# Reviewing a nanobody against a bacterial antibiotic biosynthesis monooxygenase

An arginine stands out on this face of the target, a bacterial antibiotic biosynthesis monooxygenase. It projects from a helix, with a glutamate about a turn away and a largely nonpolar surface alongside. The binder is a nanobody of 116 residues. All structures and effects on binding here are computed, and none has been checked by experiment.

Target sequence: MQQRGNKMSAATVVVSFQAKPDQVESLLKFLSGVQSRVIEAGCLSISLLQDQDDPTRIFEIEVWKTADGHQKFVQSATTSGAFKPFETLLAGPIKANYLKTVKHSEA

Starting binder: QVQLQESGGGLVQAGGSLRLSCAASGNSESIDMMGWYRQAPGKEREFVAGIWFDAPLYADSVKGRFTISRDNAKNTVYLQMNSLKPEDTAVYYCAAIGRAFVKLYWGQGTQVTVSS

Backbone model:
């Protein structure tokens, strides 16, 4: 079994976006459309979220097979210029936090 | 390989209009984004307008004057350019990004010249 000798660690990434006020719908459409490509690239799950009080604050919670997979996806899109048009929708920089699980509980 | 073919460039008076089109061919992969960049003499190539899936977006300098649309069945993008200004003079390049976001494909460019 390929993973028997290797410790594969899922990586959780929280990505934050600040949309321009007149571009919220466009940003949500873009991010929604990209989700299948993110899954194909090695993301295990991705949730697109919007702040209930400030509609310009958009978040993604992404779980990846590896942190390397996320970094390779981002690098490829950056090198290709794929993120350039997307930047026109934003009022500020994209922020990404790479997170580890400290404790998990379920109901 | 994706091949892009632009058409519709030319000479126009300030205040006039032009419509560019760009057709993608040579690849069965879906095209996630198509759009336009431009390069004026002595300047770097800059984003003008793009559409991916069904979300259009525009550089601030062209908002309200340019309209982008896409026919997904034909993998063709159109740029309607109204209220043209001399500063819109540039070579306009069609661009496309495929499913994997690995490579940005470029057309050969079409000249748009806006005379005052």
């Amino acid at each position: 079994m390929q993973q028997r000798g290797n410790k594969m660690s899922a990586a959780t990434v929280v990505v934050s976006f600040q949309a321009k006020p007149d571009q919220v719908e466009s940003l949500l459409k873009f991010l929604s459309g990209v989700q299948s490509r993110v899954i194909e690239a090695g993301c295990l799950s991705i949730s697109l979220l919007q702040d209930q009080d400030d509609p310009t604050r958009i978040f993604e919670i992404e779980v990846w097979k590896t942190a390397d997979g996320h970094q390779k996806f981002v690098q490829s899109a950056t090198t290709s210029g794929a993120f350039k048009p997307f930047e026109t929708l934003l009022a500020g920089p994209i922020k990404a936090n790479y997170l580890k699980t400290v404790k998990h509980s379920e109901a | 390989q994706v091949q892009l073919q632009e058409s519709g460039g030319g000479l126009v008076q300030a205040g006039g209009s032009l419509r560019l089109s760009c057709a993608a061919s040579g690849n069965s992969e879906s095209i996630d984004m198509m759009g336009w960049y431009r390069q004026a003499p002595g300047k770097e190539r800059e984003f003008v307008a793009g559409i991916w899936f069904d979300a259009p977006l525009y550089a601030d300098s062209v908002k309200g004057r340019f309209t982008i649309s896409r026919d997904n069945a034909k993998n063709t993008v159109y740029l309607q350019m109204n209220s043209l200004k001399p500063e819109d003079t540039a070579v306009y390049y069609c661009a496309a990004i495929g499913r994997a976001f690995v490579k940005l494909y470029w057309g050969q460019g079409t000249q748009v010249t806006v005379s005052s």

Numbering runs sequentially along each chain, rather than by an antibody scheme. In the starting model, the binder's D32 in CDR1 forms a salt bridge with target R37. From CDR2, W52, F53 and L57 cover target F30, G33, V34, P85 and L89. From CDR3, R99 pairs with target E40, while F101 lies against target V34, R37 and A82. Each variant is built on the running best, initially this design, and all substitutions are in the binder.

## 1. Y58H

With Y58H in place, the binder is predicted to bind about as well as the running best. Neither tyrosine nor histidine at this CDR2 position keeps a steady contact with the target, so the exchange probably has little to disturb. The starting design stays.

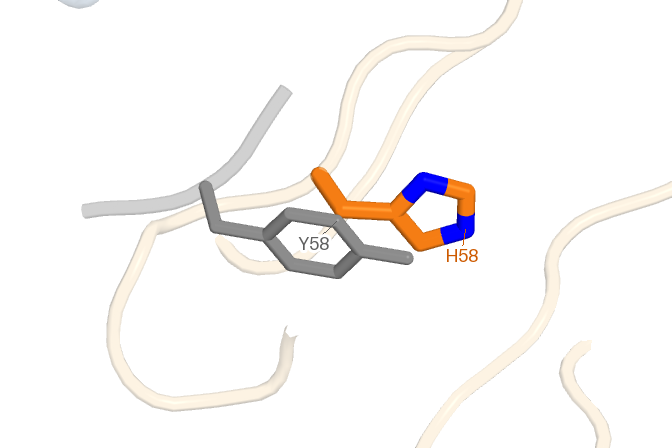
Y58H, with no target residue close enough to draw; close-ups show the old side chain in gray, the new in orange and target residues in blue. These views use one predicted model apiece and draw its polar contacts as dashes; the description keeps to bonds found in a majority of the models.

## 2. L57W and I97Q

The variant carrying L57W and I97Q is expected to bind more weakly, and is dropped. L57 rests on target P85 and L89, and I97 in CDR3 on target A82. The new complex cannot be modeled with confidence. Tryptophan may be too bulky, or glutamine too polar for a contact with alanine, but the pair does not separate these possibilities.

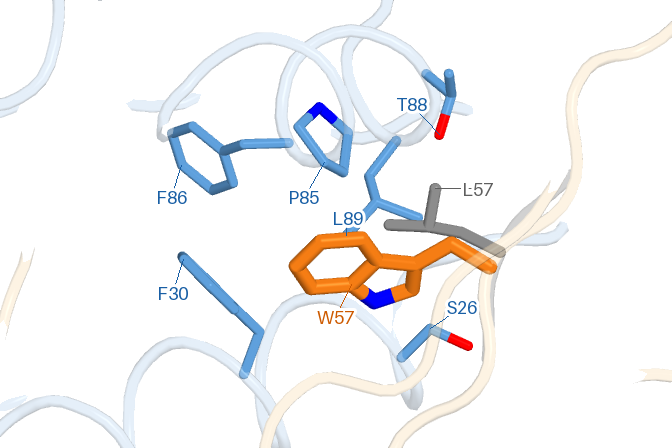
L57W with target S26, F30, P85, F86, T88 and L89.

## 3. D32I and R99L

Together, D32I and R99L are very harmful to predicted binding. They remove the charges that pair with target R37 and E40, respectively, and no reliable binding arrangement emerges. Nonpolar side chains cannot replace salt bridges, which likely explains the loss, though each substitution's share is unknown. Neither is kept.

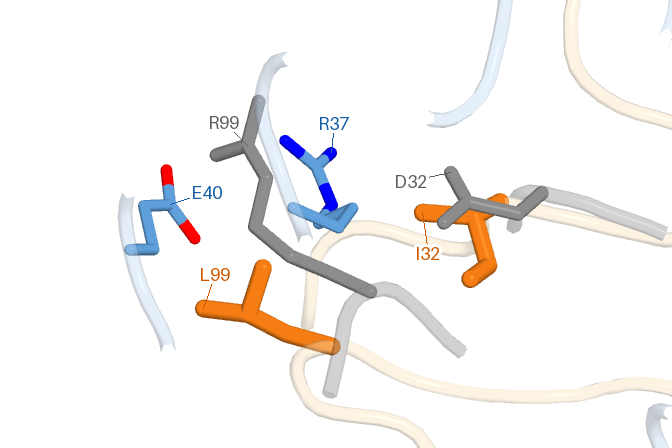
R99L and D32I with target R37 and E40.

## 4. D32W and W52I

With D32W and W52I, the binder is predicted to bind less well. Tryptophan cannot reproduce the aspartate's salt bridge to target R37, and isoleucine replaces the large ring lying on target F30. The variant's placement is too uncertain to show which matters more, and it is set aside.

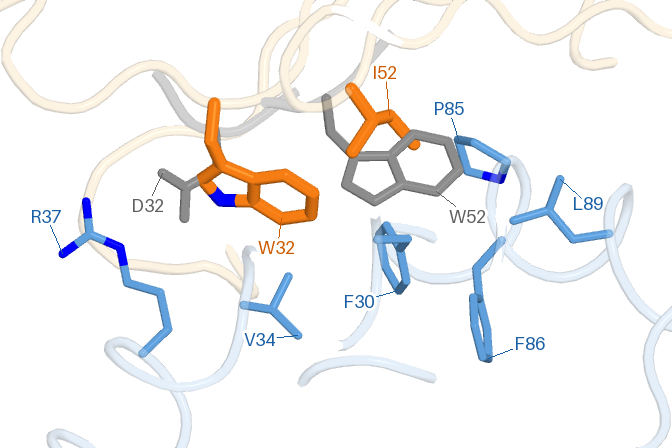
W52I and D32W with target F30, V34, R37, P85, F86 and L89.

## 5. A55F and I97V

Combining A55F with I97V gives computed binding on a par with the running best. In CDR2, A55 only grazes target K29, whereas phenylalanine packs against it. Valine at 97 keeps the contact with target A82. The added packing brings no net benefit in this pairing, so the starting design remains.

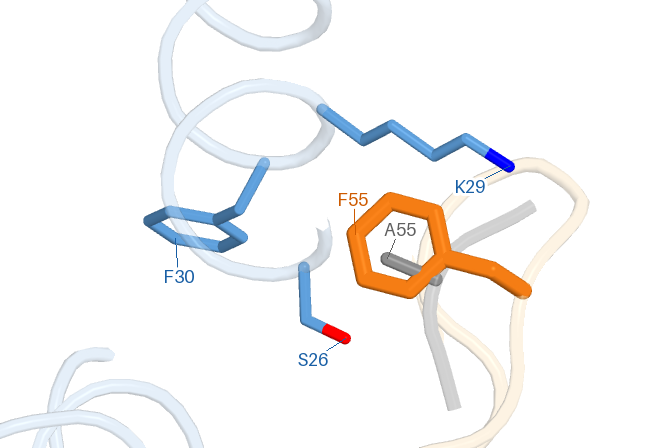
A55F with target S26, K29 and F30.

## 6. Y58N

For predicted binding, Y58N makes little difference. Tyrosine has no lasting target contact, and the smaller, polar asparagine merely brushes target T88. Position 58 appears to lie at the rim of the interface. The substitution is not kept.

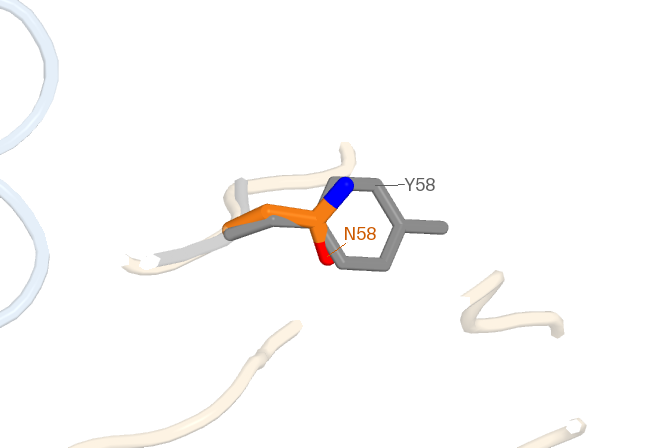
Y58N, with no target residue near enough to appear.

## 7. Y58I and K103Y

With Y58I and K103Y in place, modeled binding is about the same. Isoleucine just reaches target T88, while tyrosine at 103 in CDR3 loses the lysine's faint contact with target S80. Elsewhere, binder W52 gains a hydrogen bond to the backbone of target A82, binder A55 meets target S26, and binder K63 pairs with target D22. These additions yield no clear advantage, and the running best stands.

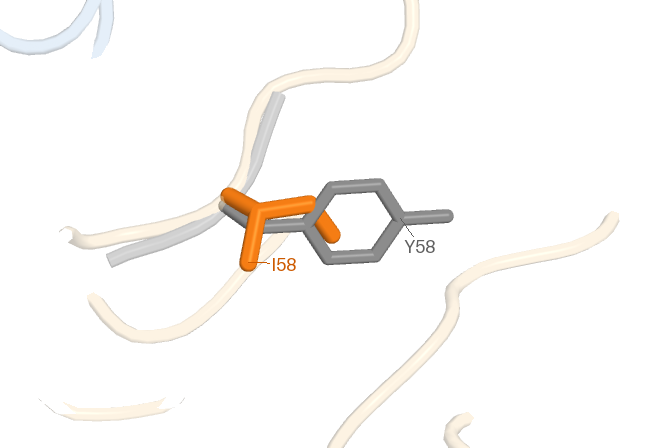
Y58I, with no target residue within drawing range.

## 8. M33Y

The M33Y variant is expected to bind as strongly as the running best. In CDR1, tyrosine turns a glancing contact with target P85 into proper packing, as aromatic rings often do with proline. Binder P56 gains a backbone hydrogen bond with target S26, but binder D32 stops packing against target R37. The changes may offset each other, and methionine stays.

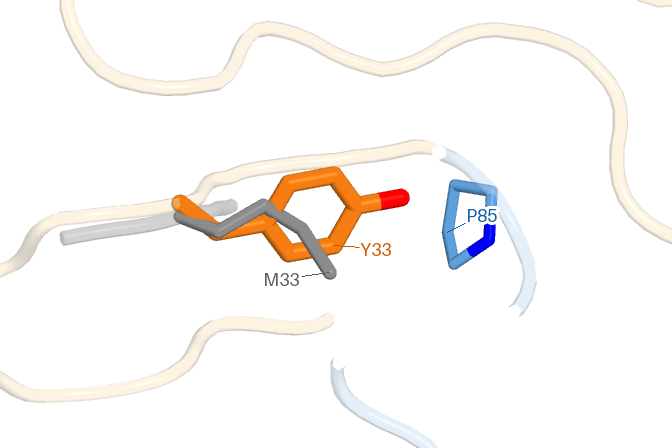
M33Y with target P85.

## 9. D32G

On its own, D32G does great harm to predicted binding. Glycine removes the side chain that packs against target R37 and balances its charge, and the complex no longer models reliably. This isolates position 32 as important. The missing salt bridge is the likeliest cause, although glycine may also loosen CDR1. D32 is retained.

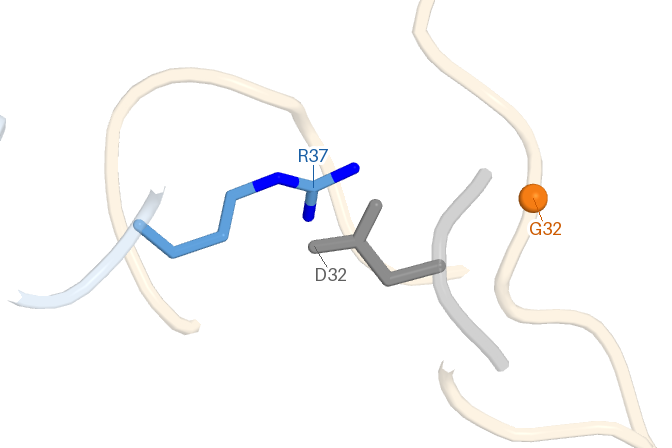
D32G with target R37.

## 10. D32K and F101W

With D32K and F101W, the binder is predicted to bind worse. Lysine puts a positive charge where aspartate paired with target R37. Tryptophan enlarges a side chain already lying against target V34, R37 and A82. Repulsion and crowding are both plausible, but no dependable structure is available to distinguish them. The pair is discarded.

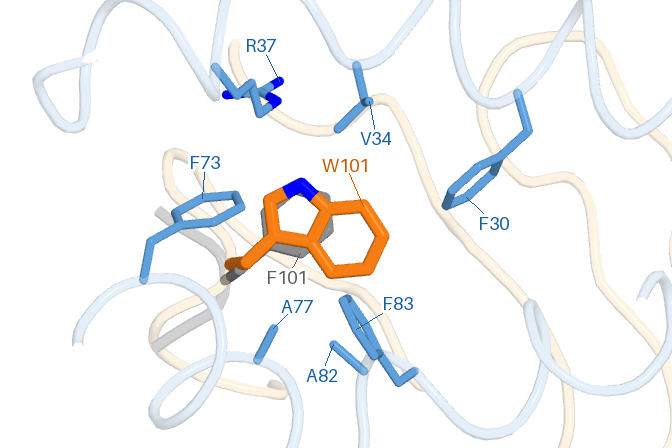
F101W with target F30, V34, R37, F73, A77, A82 and F83.

## 11. L57F

The L57F variant roughly matches the running best in computed binding. Phenylalanine keeps the leucine's contacts with target P85 and L89 and reaches target F30, while the binder's framework Y37 gains a hydrogen bond to the backbone of target G81. The patch evidently accommodates a ring, but the contacts do not explain the lack of benefit. Leucine stays.

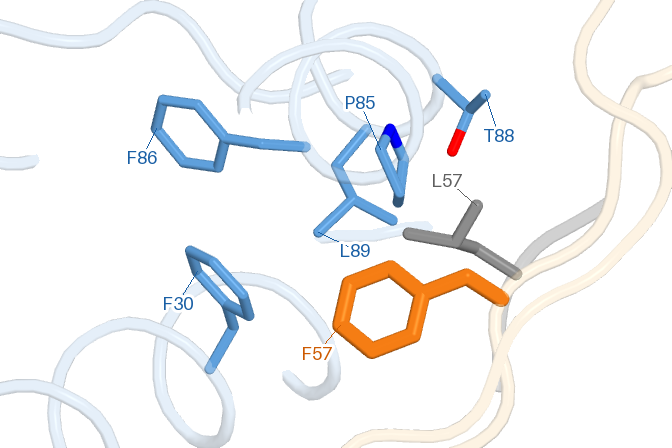
L57F with target F30, P85, F86, T88 and L89.

## 12. K103T

K103T is inconsequential for predicted binding. Lysine makes only marginal contact with target S80, and threonine makes none that persists, suggesting that the interface depends little on the lysine's length or charge. The running best is unchanged.

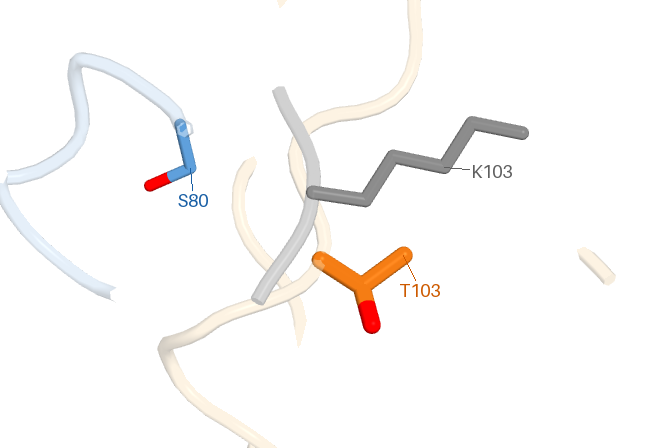
K103T with target S80.

## 13. F53L and A100D

With F53L and A100D in place, predicted binding improves, and this variant becomes the running best. Leucine keeps the contacts with target G33 and V34 and adds F30. Position 100 in CDR3 has no steady target contact as either alanine or aspartate.

Binder A55 now also meets target F30, binder W52 hydrogen-bonds to the backbone of target A82, and binder K63 pairs with target D22, while binder D32 loses its packing on target R37. Leucine may fit the helix better, or the new negative charge may act at a distance. Neither substitution can be credited alone.

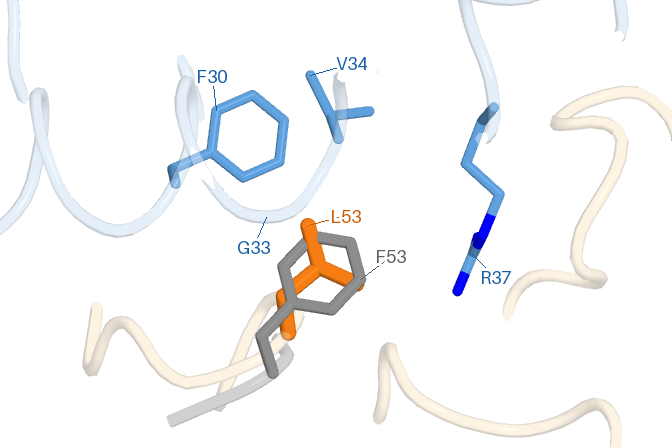
F53L with target F30, G33, V34 and R37.

## 14. A55V

The A55V variant is predicted to bind far more strongly, and takes over as the running best. Alanine by now contacts target S26, K29 and F30, and valine meets the same residues. Its extra methyl groups probably fill this space more snugly.

Nearby, binder M33 packs against target P85, binder W52 reaches target F86, and binder D54 gains a backbone hydrogen bond with target K29. The gain comes despite losing the W52 hydrogen bond and F101 packing at target A82.

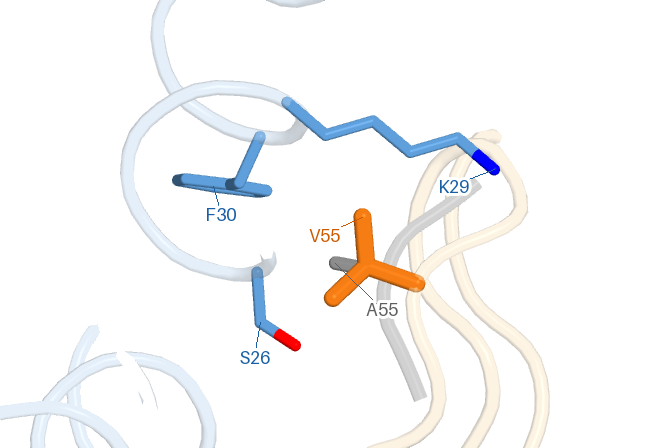
A55V with target S26, K29 and F30.

## 15. W52V and K103P

The combination of W52V and K103P is severely harmful to modeled binding. Tryptophan spans target F30, P85 and F86, whereas valine reaches only F30. Proline at 103 edges up to target S80, and binder F101 loses its backbone hydrogen bond to that residue. Binder D32 regains packing on target R37. Reduced coverage or a CDR3 distorted by proline could explain the decline. Neither substitution goes forward.

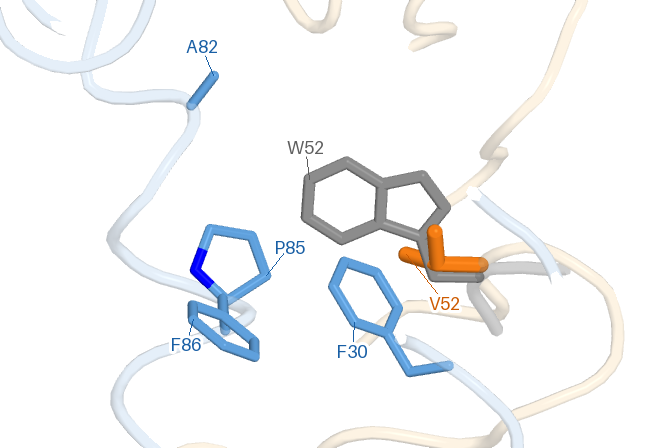
W52V with target F30, A82, P85 and F86.

## 16. V55T and Y58R

With V55T and Y58R, the binder is expected to bind less well, so the running best holds. Threonine resembles valine in shape but trades a methyl for a hydroxyl, and its contacts with target S26, K29 and F30 become tenuous. Arginine at 58 skims target T88, as tyrosine does here. Binder W52 loses target F86, while binder D32 regains packing on target R37. Earlier tolerance at 58 points toward threonine as the cause, though arginine's charge could contribute.

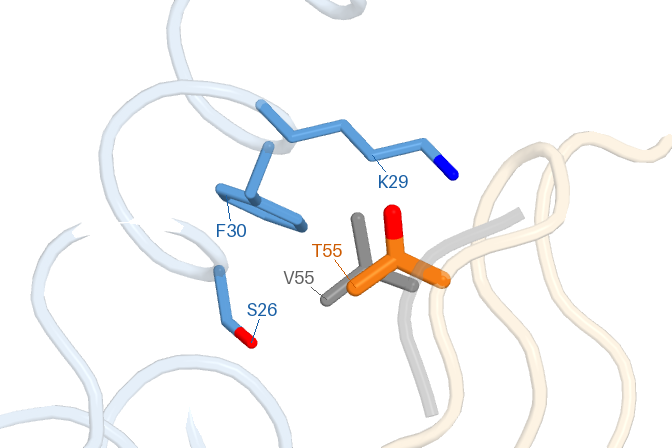
V55T with target S26, K29 and F30.

## 17. A59P and L104R

The variant with A59P and L104R is predicted to bind more weakly. Proline in CDR2 firms up a light contact with target T88. In CDR3, arginine gives up the leucine's packing on target A82 to lie against target S80 and hydrogen-bond to its backbone. Binder F101 regains target A82, but binder W52 loses target F86. The new contacts may not repay the lost nonpolar packing and the cost of partly burying a charge. The pair is left behind.

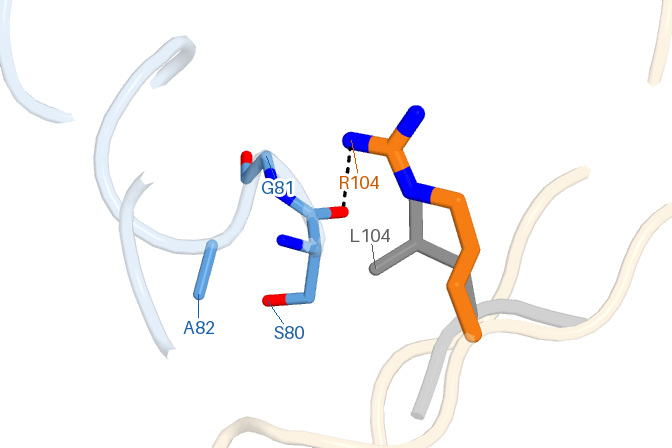
L104R with target S80, G81 and A82.

## 18. L57M

L57M is beneficial for predicted binding and joins the running best. Leucine contacts target P85 and L89, and methionine keeps both while extending to F30 and F86. Its unbranched, flexible chain probably follows this uneven nonpolar surface more closely. Phenylalanine also reached F30 without a gain, albeit in an earlier design, so fit may count for more than bulk.

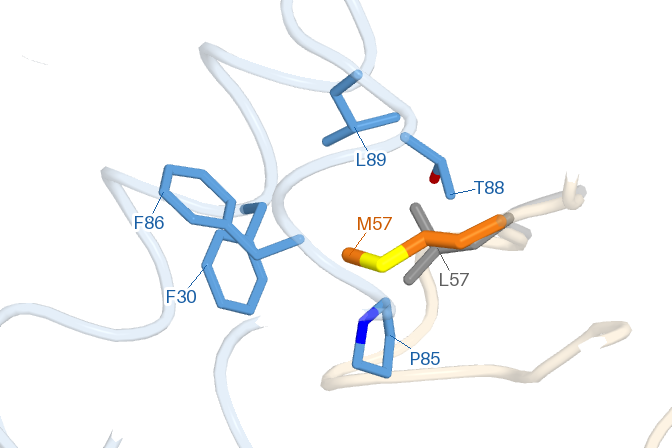
L57M with target F30, P85, F86, T88 and L89.

## 19. W52P and F101L

With W52P and F101L in place, the binder is predicted to bind better, and both are carried forward. Proline keeps target F30 but gives up the tryptophan's contacts with A82 and P85. Leucine retains target V34, R37 and F73 and adds V38, without the earlier backbone hydrogen bond to S80.

Binder M33 shifts from target P85 to F30, framework F47 gains target K84, binder V102 gains target F73, and binder I97 leaves target A82. Proline may stiffen CDR2, and leucine may nestle deeper between the helices, but their effects are not separated. Tryptophan at 52 is evidently dispensable in this combination.

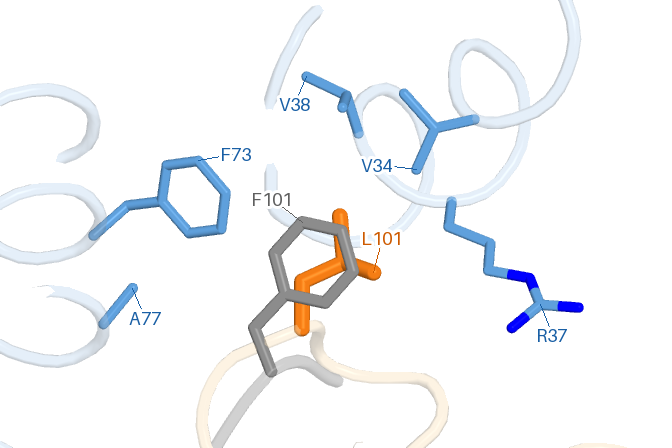
F101L with target V34, R37, V38, F73 and A77.

## What this target wants from a binder

The best design overall carries W52P, F53L, A55V, L57M, A100D and F101L. Its interface is modeled with confidence, and it is predicted to bind far better than the starting design.

Final binder: QVQLQESGGGLVQAGGSLRLSCAASGNSESIDMMGWYRQAPGKEREFVAGIPLDVPMYADSVKGRFTISRDNAKNTVYLQMNSLKPEDTAVYYCAAIGRDLVKLYWGQGTQVTVSS

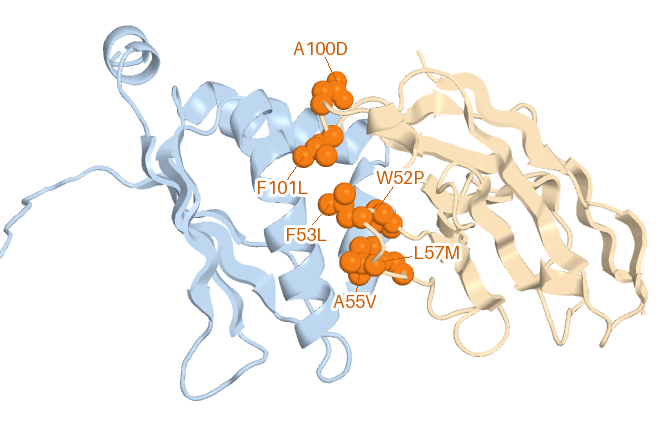
The whole final complex, with the target in pale blue, the binder in pale orange and side chains that differ from the start as orange spheres.

The predictions favor keeping an acidic residue at binder position 32, opposite target R37. Every variant lacking that aspartate fares worse. Binder R99, paired with target E40, also looks worth keeping despite its closeness to R37, although it is never changed alone.

Around target F30, the models favor modestly sized nonpolar side chains from CDR2. The clearest cases are valine at 55, against target S26, K29 and F30, and methionine at 57, linking target F30 with P85 and L89. Leucine at 53 and proline at 52 also cover F30, though each is supported only as part of a pair. In CDR3, the favored design places L101 against target V34, R37, V38 and F73, V102 against target F73, S76 and A77, and L104 against target G81 and A82.

Positions 58 and 103 offer little predicted gain, and neither do added aromatic rings at 33, 55 or 57. On the evidence of paired substitutions, the predictions caution against tryptophan at 57 or 101, valine or isoleucine at 52, proline at 59 or 103, and polar or charged residues at 55, 97 or 104. Above all, they favor preserving the charge opposite target R37 while fitting nonpolar side chains closely around target F30.